# Designing a nanobody against a YgiT-type zinc finger protein

Target, a bacterial YgiT-type zinc finger domain-containing protein: MNPDFCEYCNAPLNGSEKLVTVYRRRKGQHFIFEHVPARVCPRCGERYFSAKVVREMDRLMRKRKTRASIVPVPVIALKPAV

Starting nanobody: QVQLVESGGGLVQAGDSLRLACAASGITSGITTMGWFRQAPGKEREYIARIKTSSGITYYADSVKGRYTISRDNAKNTAYLQMNSLKPEDTANYYCAAIRRDLRSGGRNRTDYWGQGTQVTVSS

Numbering is sequential along each chain, not by an antibody scheme. All structures and binding outcomes here are computed, not measured.

The site covers the target's strands V22–R26 and G45–S50, helix residues A51, V54, R55 and D58, and loop residues M1–D4, E7, N10 and C44. The binder's CDR3 pairs backbone to backbone with target R47, F49 and A51, while binder T32, T33, K52 and R110 gather around target E7.

## Round 1

The predicted effect of T33→I, R108→Y, R110→L and D112→S, judged against the starting design, is a reduction in binding. The variant cannot be placed reliably. Isoleucine cannot keep T33's hydrogen bond to target E7, nor leucine R110's salt bridges to target E7 and E46, so lost polar pairing is a plausible cause.

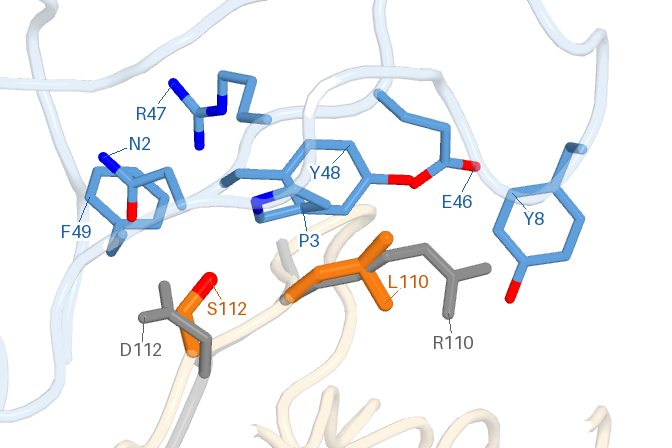
R110→L and D112→S near target P3, E46 and Y48, with old side chains gray, new ones orange and target residues blue. Only one of the repeated predictions is pictured each time, with dashes for its possible hydrogen bonds; the text goes by what most predictions agree on, which may be fewer bonds.

## Round 2

The binder with T32→E, I99→Q, N109→K and D112→V is a weaker predicted hit than the running best. Its pose is uncertain. Charge repulsion may contribute: a glutamate replaces the hydrogen-bond partner of target E7, and a lysine replaces that of target R47.

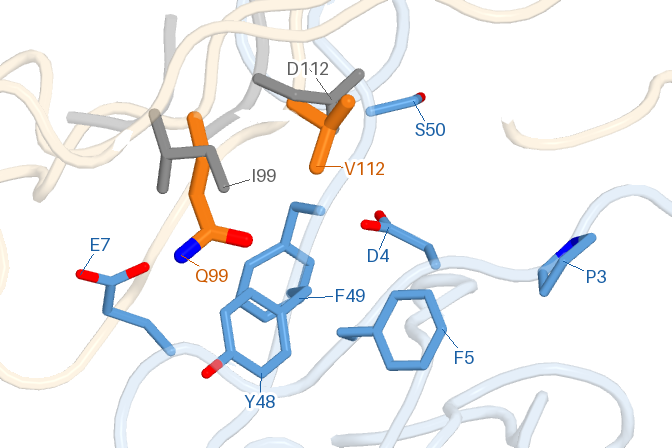
D112→V and I99→Q near target P3, E7 and Y48.

## Round 3

After T32→Y, K52→I, I99→K and R110→V, modelled binding deteriorates versus the running best. No dependable binding mode emerges. All four original residues touch target E7, so disruption around that acid is likely, though no single substitution can be blamed.

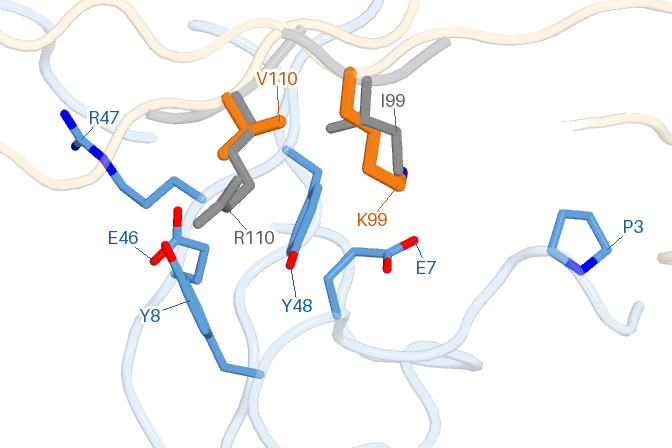
R110→V and I99→K near target E7, E46 and Y48.

## Round 4

The D112→V variant has increased predicted affinity and becomes the running best. This CDR3 position keeps its backbone hydrogen bonds to target F49 and A51, while its side chain trades contact with target N2 and P3 for P3 and Y48. A small hydrophobe probably suits the proline and aromatic ring better than a carboxylate does, a benefit hidden among the other changes in round 2. Binder R108 also gains contact with target G45.

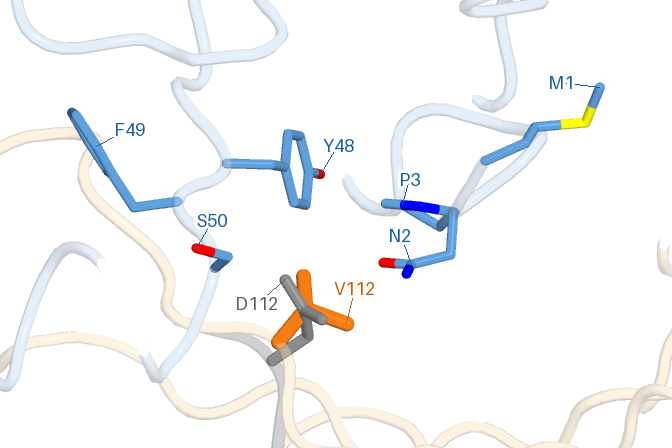
D112→V near target N2, P3 and Y48.

## Round 5

With R104→Y, predictions suggest the binder may well hold the target less avidly. R104, in CDR3, sits near the like-charged target R24 but forms a salt bridge to target D58; the tyrosine finds no lasting partner. Binder D102 also loses its salt bridge to target R24, and binder R108 its contacts with target G45 and E46, suggesting a wider loosening of the loop.

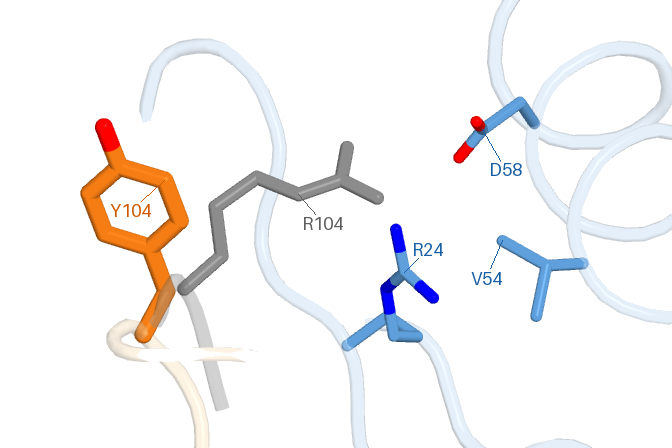
R104→Y near target R24, V54 and D58.

## Round 6

The computed effect of I99→G, D102→F, R104→I and R110→M is a large reduction in binding. The model cannot settle on a pose. These CDR3 changes remove the charges that pair with target E7, R24, E46 and D58, along with I99's nonpolar surface, and any of these losses could matter.

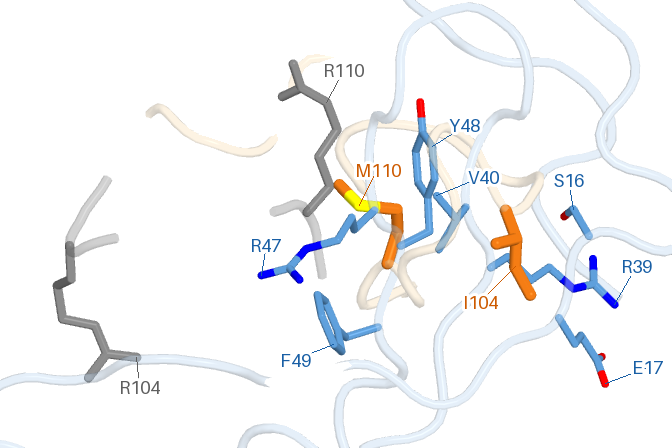
R104→I and R110→M, with the variant laid onto the earlier design's pose, near target R39, R47, Y48 and F49.

## Round 7

The binder with S29→E, R104→Y, R108→K and T111→I is a stronger predicted hit and becomes the running best. Y104 now lies against target R24, R26 and M61 and forms a backbone hydrogen bond with target R25. Since the same substitution loses on its own in round 5, its value appears to depend on its companions.

Binder K108 keeps the arginine's contacts with target C44–R47, apart from the E46 salt bridge. Binder I111 meets target A51 and V54 as threonine does, but with a wholly nonpolar side chain that should suit them. Binder position 29, in CDR1, stays off the interface. The credit cannot be divided.

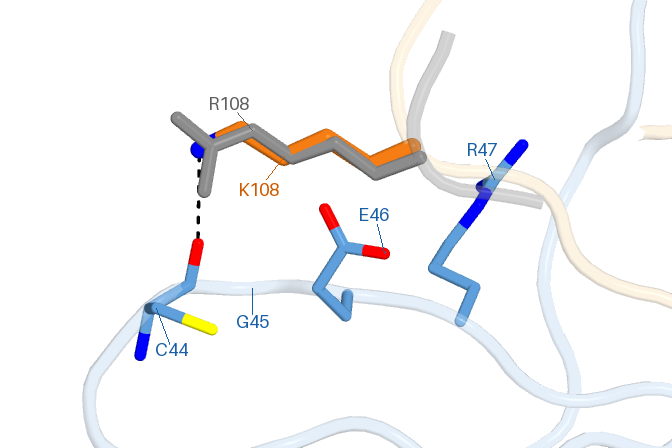
R108→K near target C44, G45, E46 and R47.

## Round 8

After S54→A, R100→Q, G107→P and N109→D, modelled binding improves, and this variant becomes the running best. Only binder position 109 touches the target steadily: the aspartate turns a hydrogen bond with target R47 into a salt bridge and stays against target F49. Binder S105 gains a hydrogen bond to the backbone of target Y23, while binder Y104 and K108 lose touch with target M61 and G45, respectively. The new charge pair may help, as may stiffening of CDR3 by proline, but neither is tested alone.

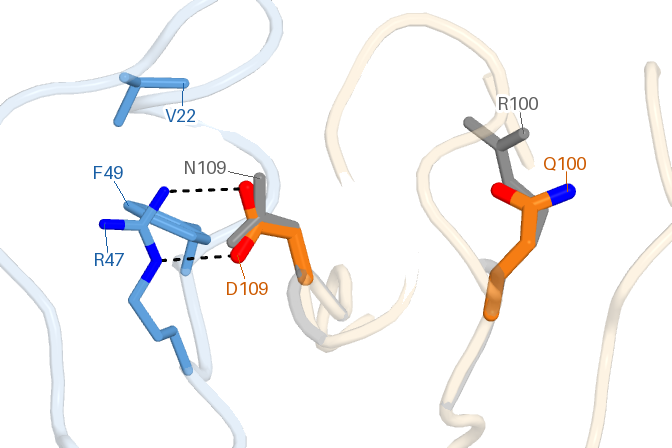
N109→D and R100→Q, shown with target V22, R47 and F49.

## Round 9

The variant with R50→L, I99→N, Y104→E and K108→H has lower predicted affinity than the running best. Binder position 50, in CDR2, gives up its hydrogen bond to target N10. E104 gains a salt bridge to target R24, but loses the contact with target R26 and approaches the like-charged target D58. N99 and H108 form hydrogen bonds to target E7 and E46, respectively, though H108 loses the bond to target C44. The new polar contacts apparently do not repay the losses.

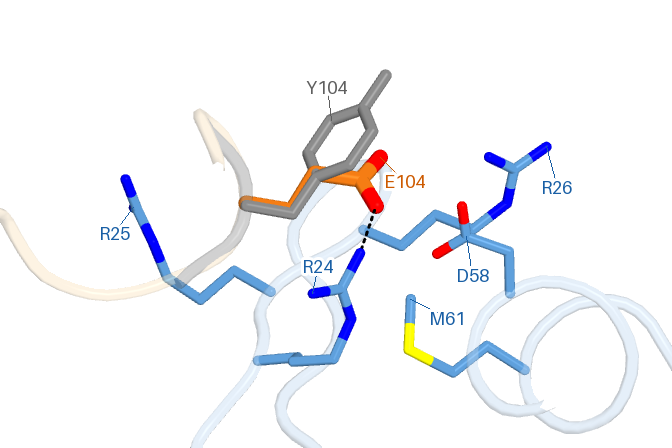
Y104→E near target R24, R26 and D58.

## Round 10

With D102→Y, S105→Y, V112→L and Y113→A, the binder is expected to hold the target far less avidly. Its placement is unresolved. Position 102 loses the charge that pairs with target R24, and position 113 the ring that covers target A51. Larger residues at binder positions 105 and 112 may also crowd the interface.

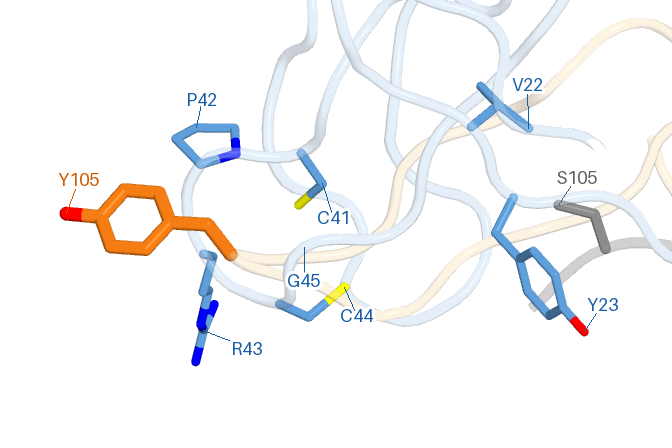
S105→Y, with the variant laid onto the earlier design's pose, near target V22, Y23 and C44.

## Round 11

The predicted effect of T33→L, D102→Y, I111→R and V112→I is a steep reduction in binding. No trustworthy pose is found. The side chains that bond to target E7 and R24 are replaced, and a charge arrives at the position facing the nonpolar target A51 and V54. Whether binder position 112 tolerates isoleucine remains open.

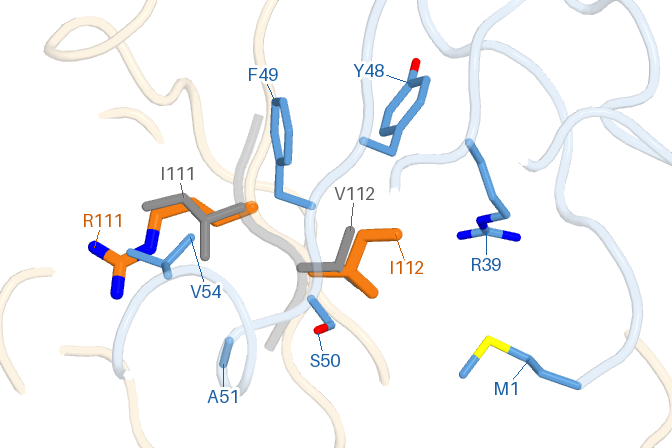
V112→I and I111→R near target Y48, A51 and V54.

## Round 12

The binder with I99→P is a weaker predicted hit than the running best. Proline touches target E7 and Y48 just as isoleucine does, so the contacts do not explain the result. Its ring may constrain the base of CDR3 unfavorably.

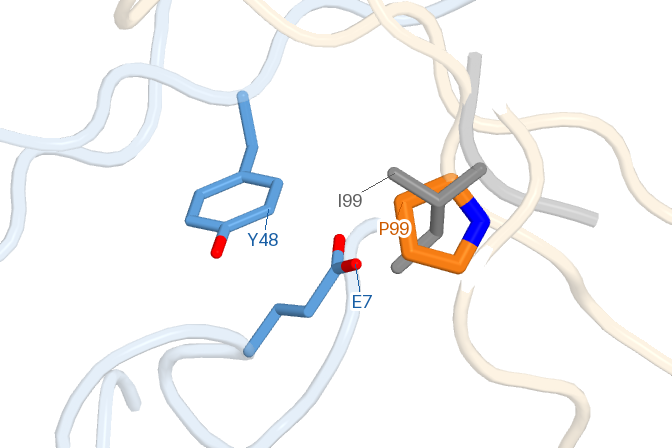
I99→P near target E7 and Y48.

## Round 13

After Y59→F, I99→Y, Y104→E and I111→T, modelled binding deteriorates versus the running best. E104 only grazes the target, losing the backbone bond to target R25, and binder S105 loses its bond to target Y23. In CDR2, F59 drops a marginal contact with target N10. Y99 additionally reaches target P3, and T111 stays against target A51 and V54. Weaker attachment to the target's Y23–R26 strand is a possible explanation.

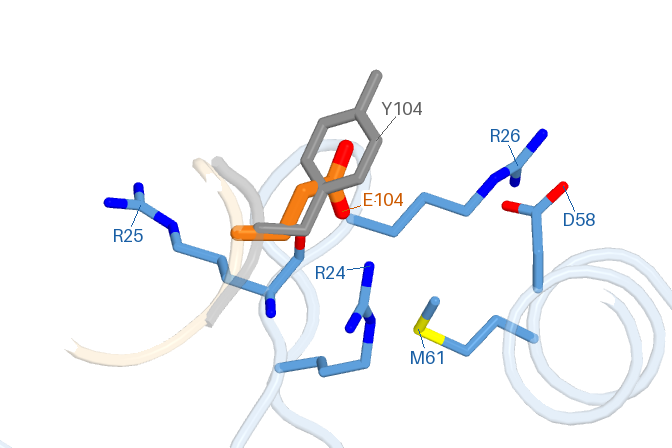
Y104→E near target R24, R25, R26 and M61.

## Round 14

The variant with T33→G, S105→V, G106→R and D109→E has much lower predicted affinity. It cannot be positioned with confidence. The binder loses the hydroxyls at positions that bond to target E7 and Y23, and gains bulk where G106 brushes target Y23. E109 keeps the charge suited to target R47, but its extra length is not tested separately.

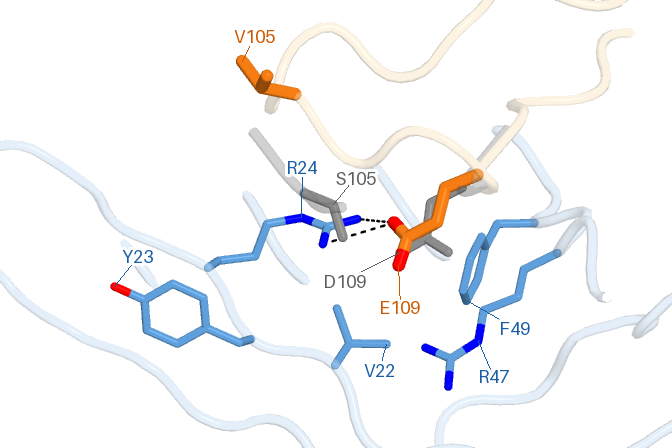
D109→E and S105→V near target Y23, R47 and F49.

## Round 15

With T33→N, S105→R, K108→H and I111→L, the binder is predicted to hold the target far less avidly. The binding mode is again unclear. Replacing the small serine beside target Y23 with arginine may cause crowding, or repulsion from target R24, although the other three substitutions also alter contacting residues.

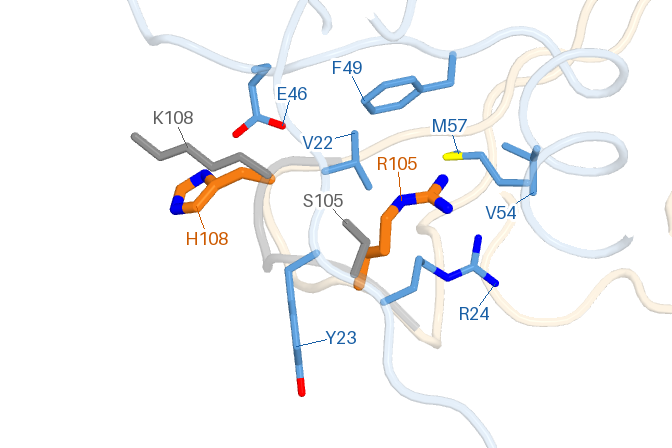
S105→R and K108→H near target Y23, R24 and E46.

## Round 16

The computed effect of T32→H, R110→H, I111→Y and Y113→I is a large reduction in binding. No convincing pose results. Histidine, shorter and mostly uncharged, is unlikely to maintain R110's salt bridge to target E46. The other changes reshape the surfaces facing target E7, A51 and V54, and may share the blame.

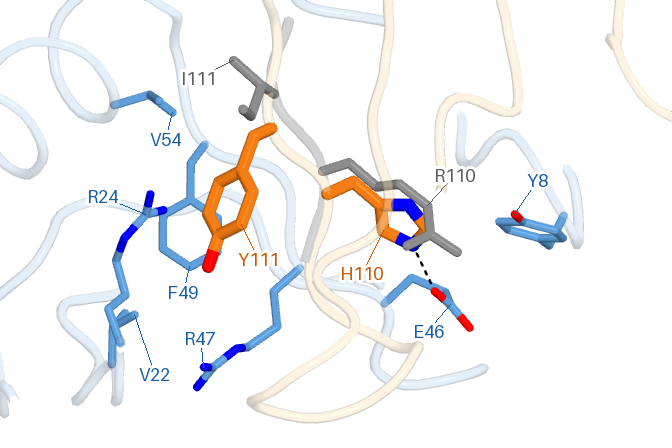
R110→H and I111→Y near target E46, F49 and V54.

## Round 17

The binder with D102→I is a far weaker predicted hit than the running best. The salt bridge to target R24 gives way to glancing contact with target F49 and V54. Binder Y104 also loses its backbone bond to target R25, and binder V112 its contact with target P3. This isolated change suggests that D102 anchors CDR3, consistent with the large losses in every round that replaces it.

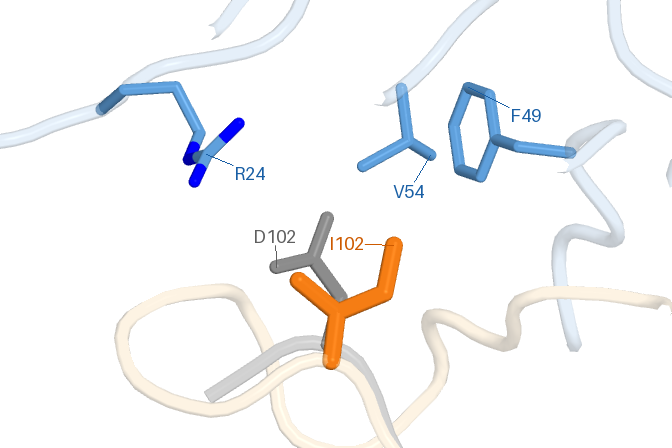
D102→I near target R24, F49 and V54.

## What the target wants

The overall best is the design from round 8, carrying S29→E, S54→A, R100→Q, R104→Y, G107→P, R108→K, N109→D, T111→I and D112→V. Its predicted binding is far better than that of the starting design, and its modelled interface is moderately confident.

Final sequence: QVQLVESGGGLVQAGDSLRLACAASGITEGITTMGWFRQAPGKEREYIARIKTASGITYYADSVKGRYTISRDNAKNTAYLQMNSLKPEDTANYYCAAIQRDLYSGPKDRIVYWGQGTQVTVSS

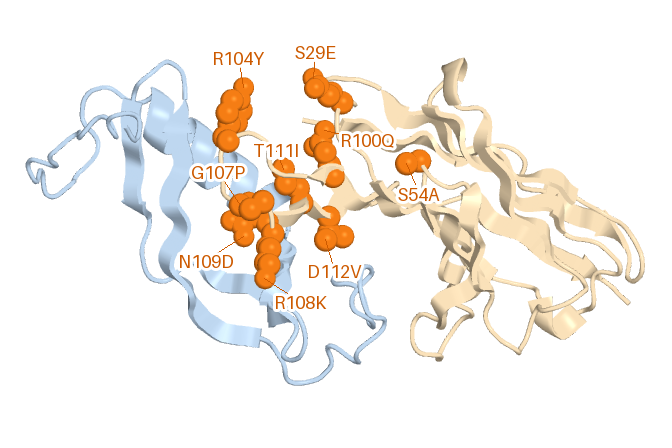
The final complex, with the target pale blue, the binder pale orange and side chains that differ from the start as orange spheres.

The predictions favor a CDR3 whose backbone pairs with target R25, R47, F49 and A51, supported by complementary side chains. Single substitutions give the clearest evidence: binder position 102 is best left as aspartate opposite target R24, position 112 prefers valine to aspartate against target P3 and Y48, and position 99 prefers isoleucine to proline beside target E7 and Y48.

Combined substitutions give more tentative support to binder D109 opposite target R47, R110 opposite target E46, K108 along target C44–R47, and nonpolar I111 against target A51 and V54. They also favor keeping binder T32, T33 and K52 as polar partners for target E7, and a small S105 beside target Y23. Tyrosine at binder position 104 is favored only in a supportive context.

The predictions argue against replacing paired charges with hydrophobes, placing like charges together, or adding bulk at binder position 105. A new contact may be of little use if it comes at the cost of those already holding CDR3 in place.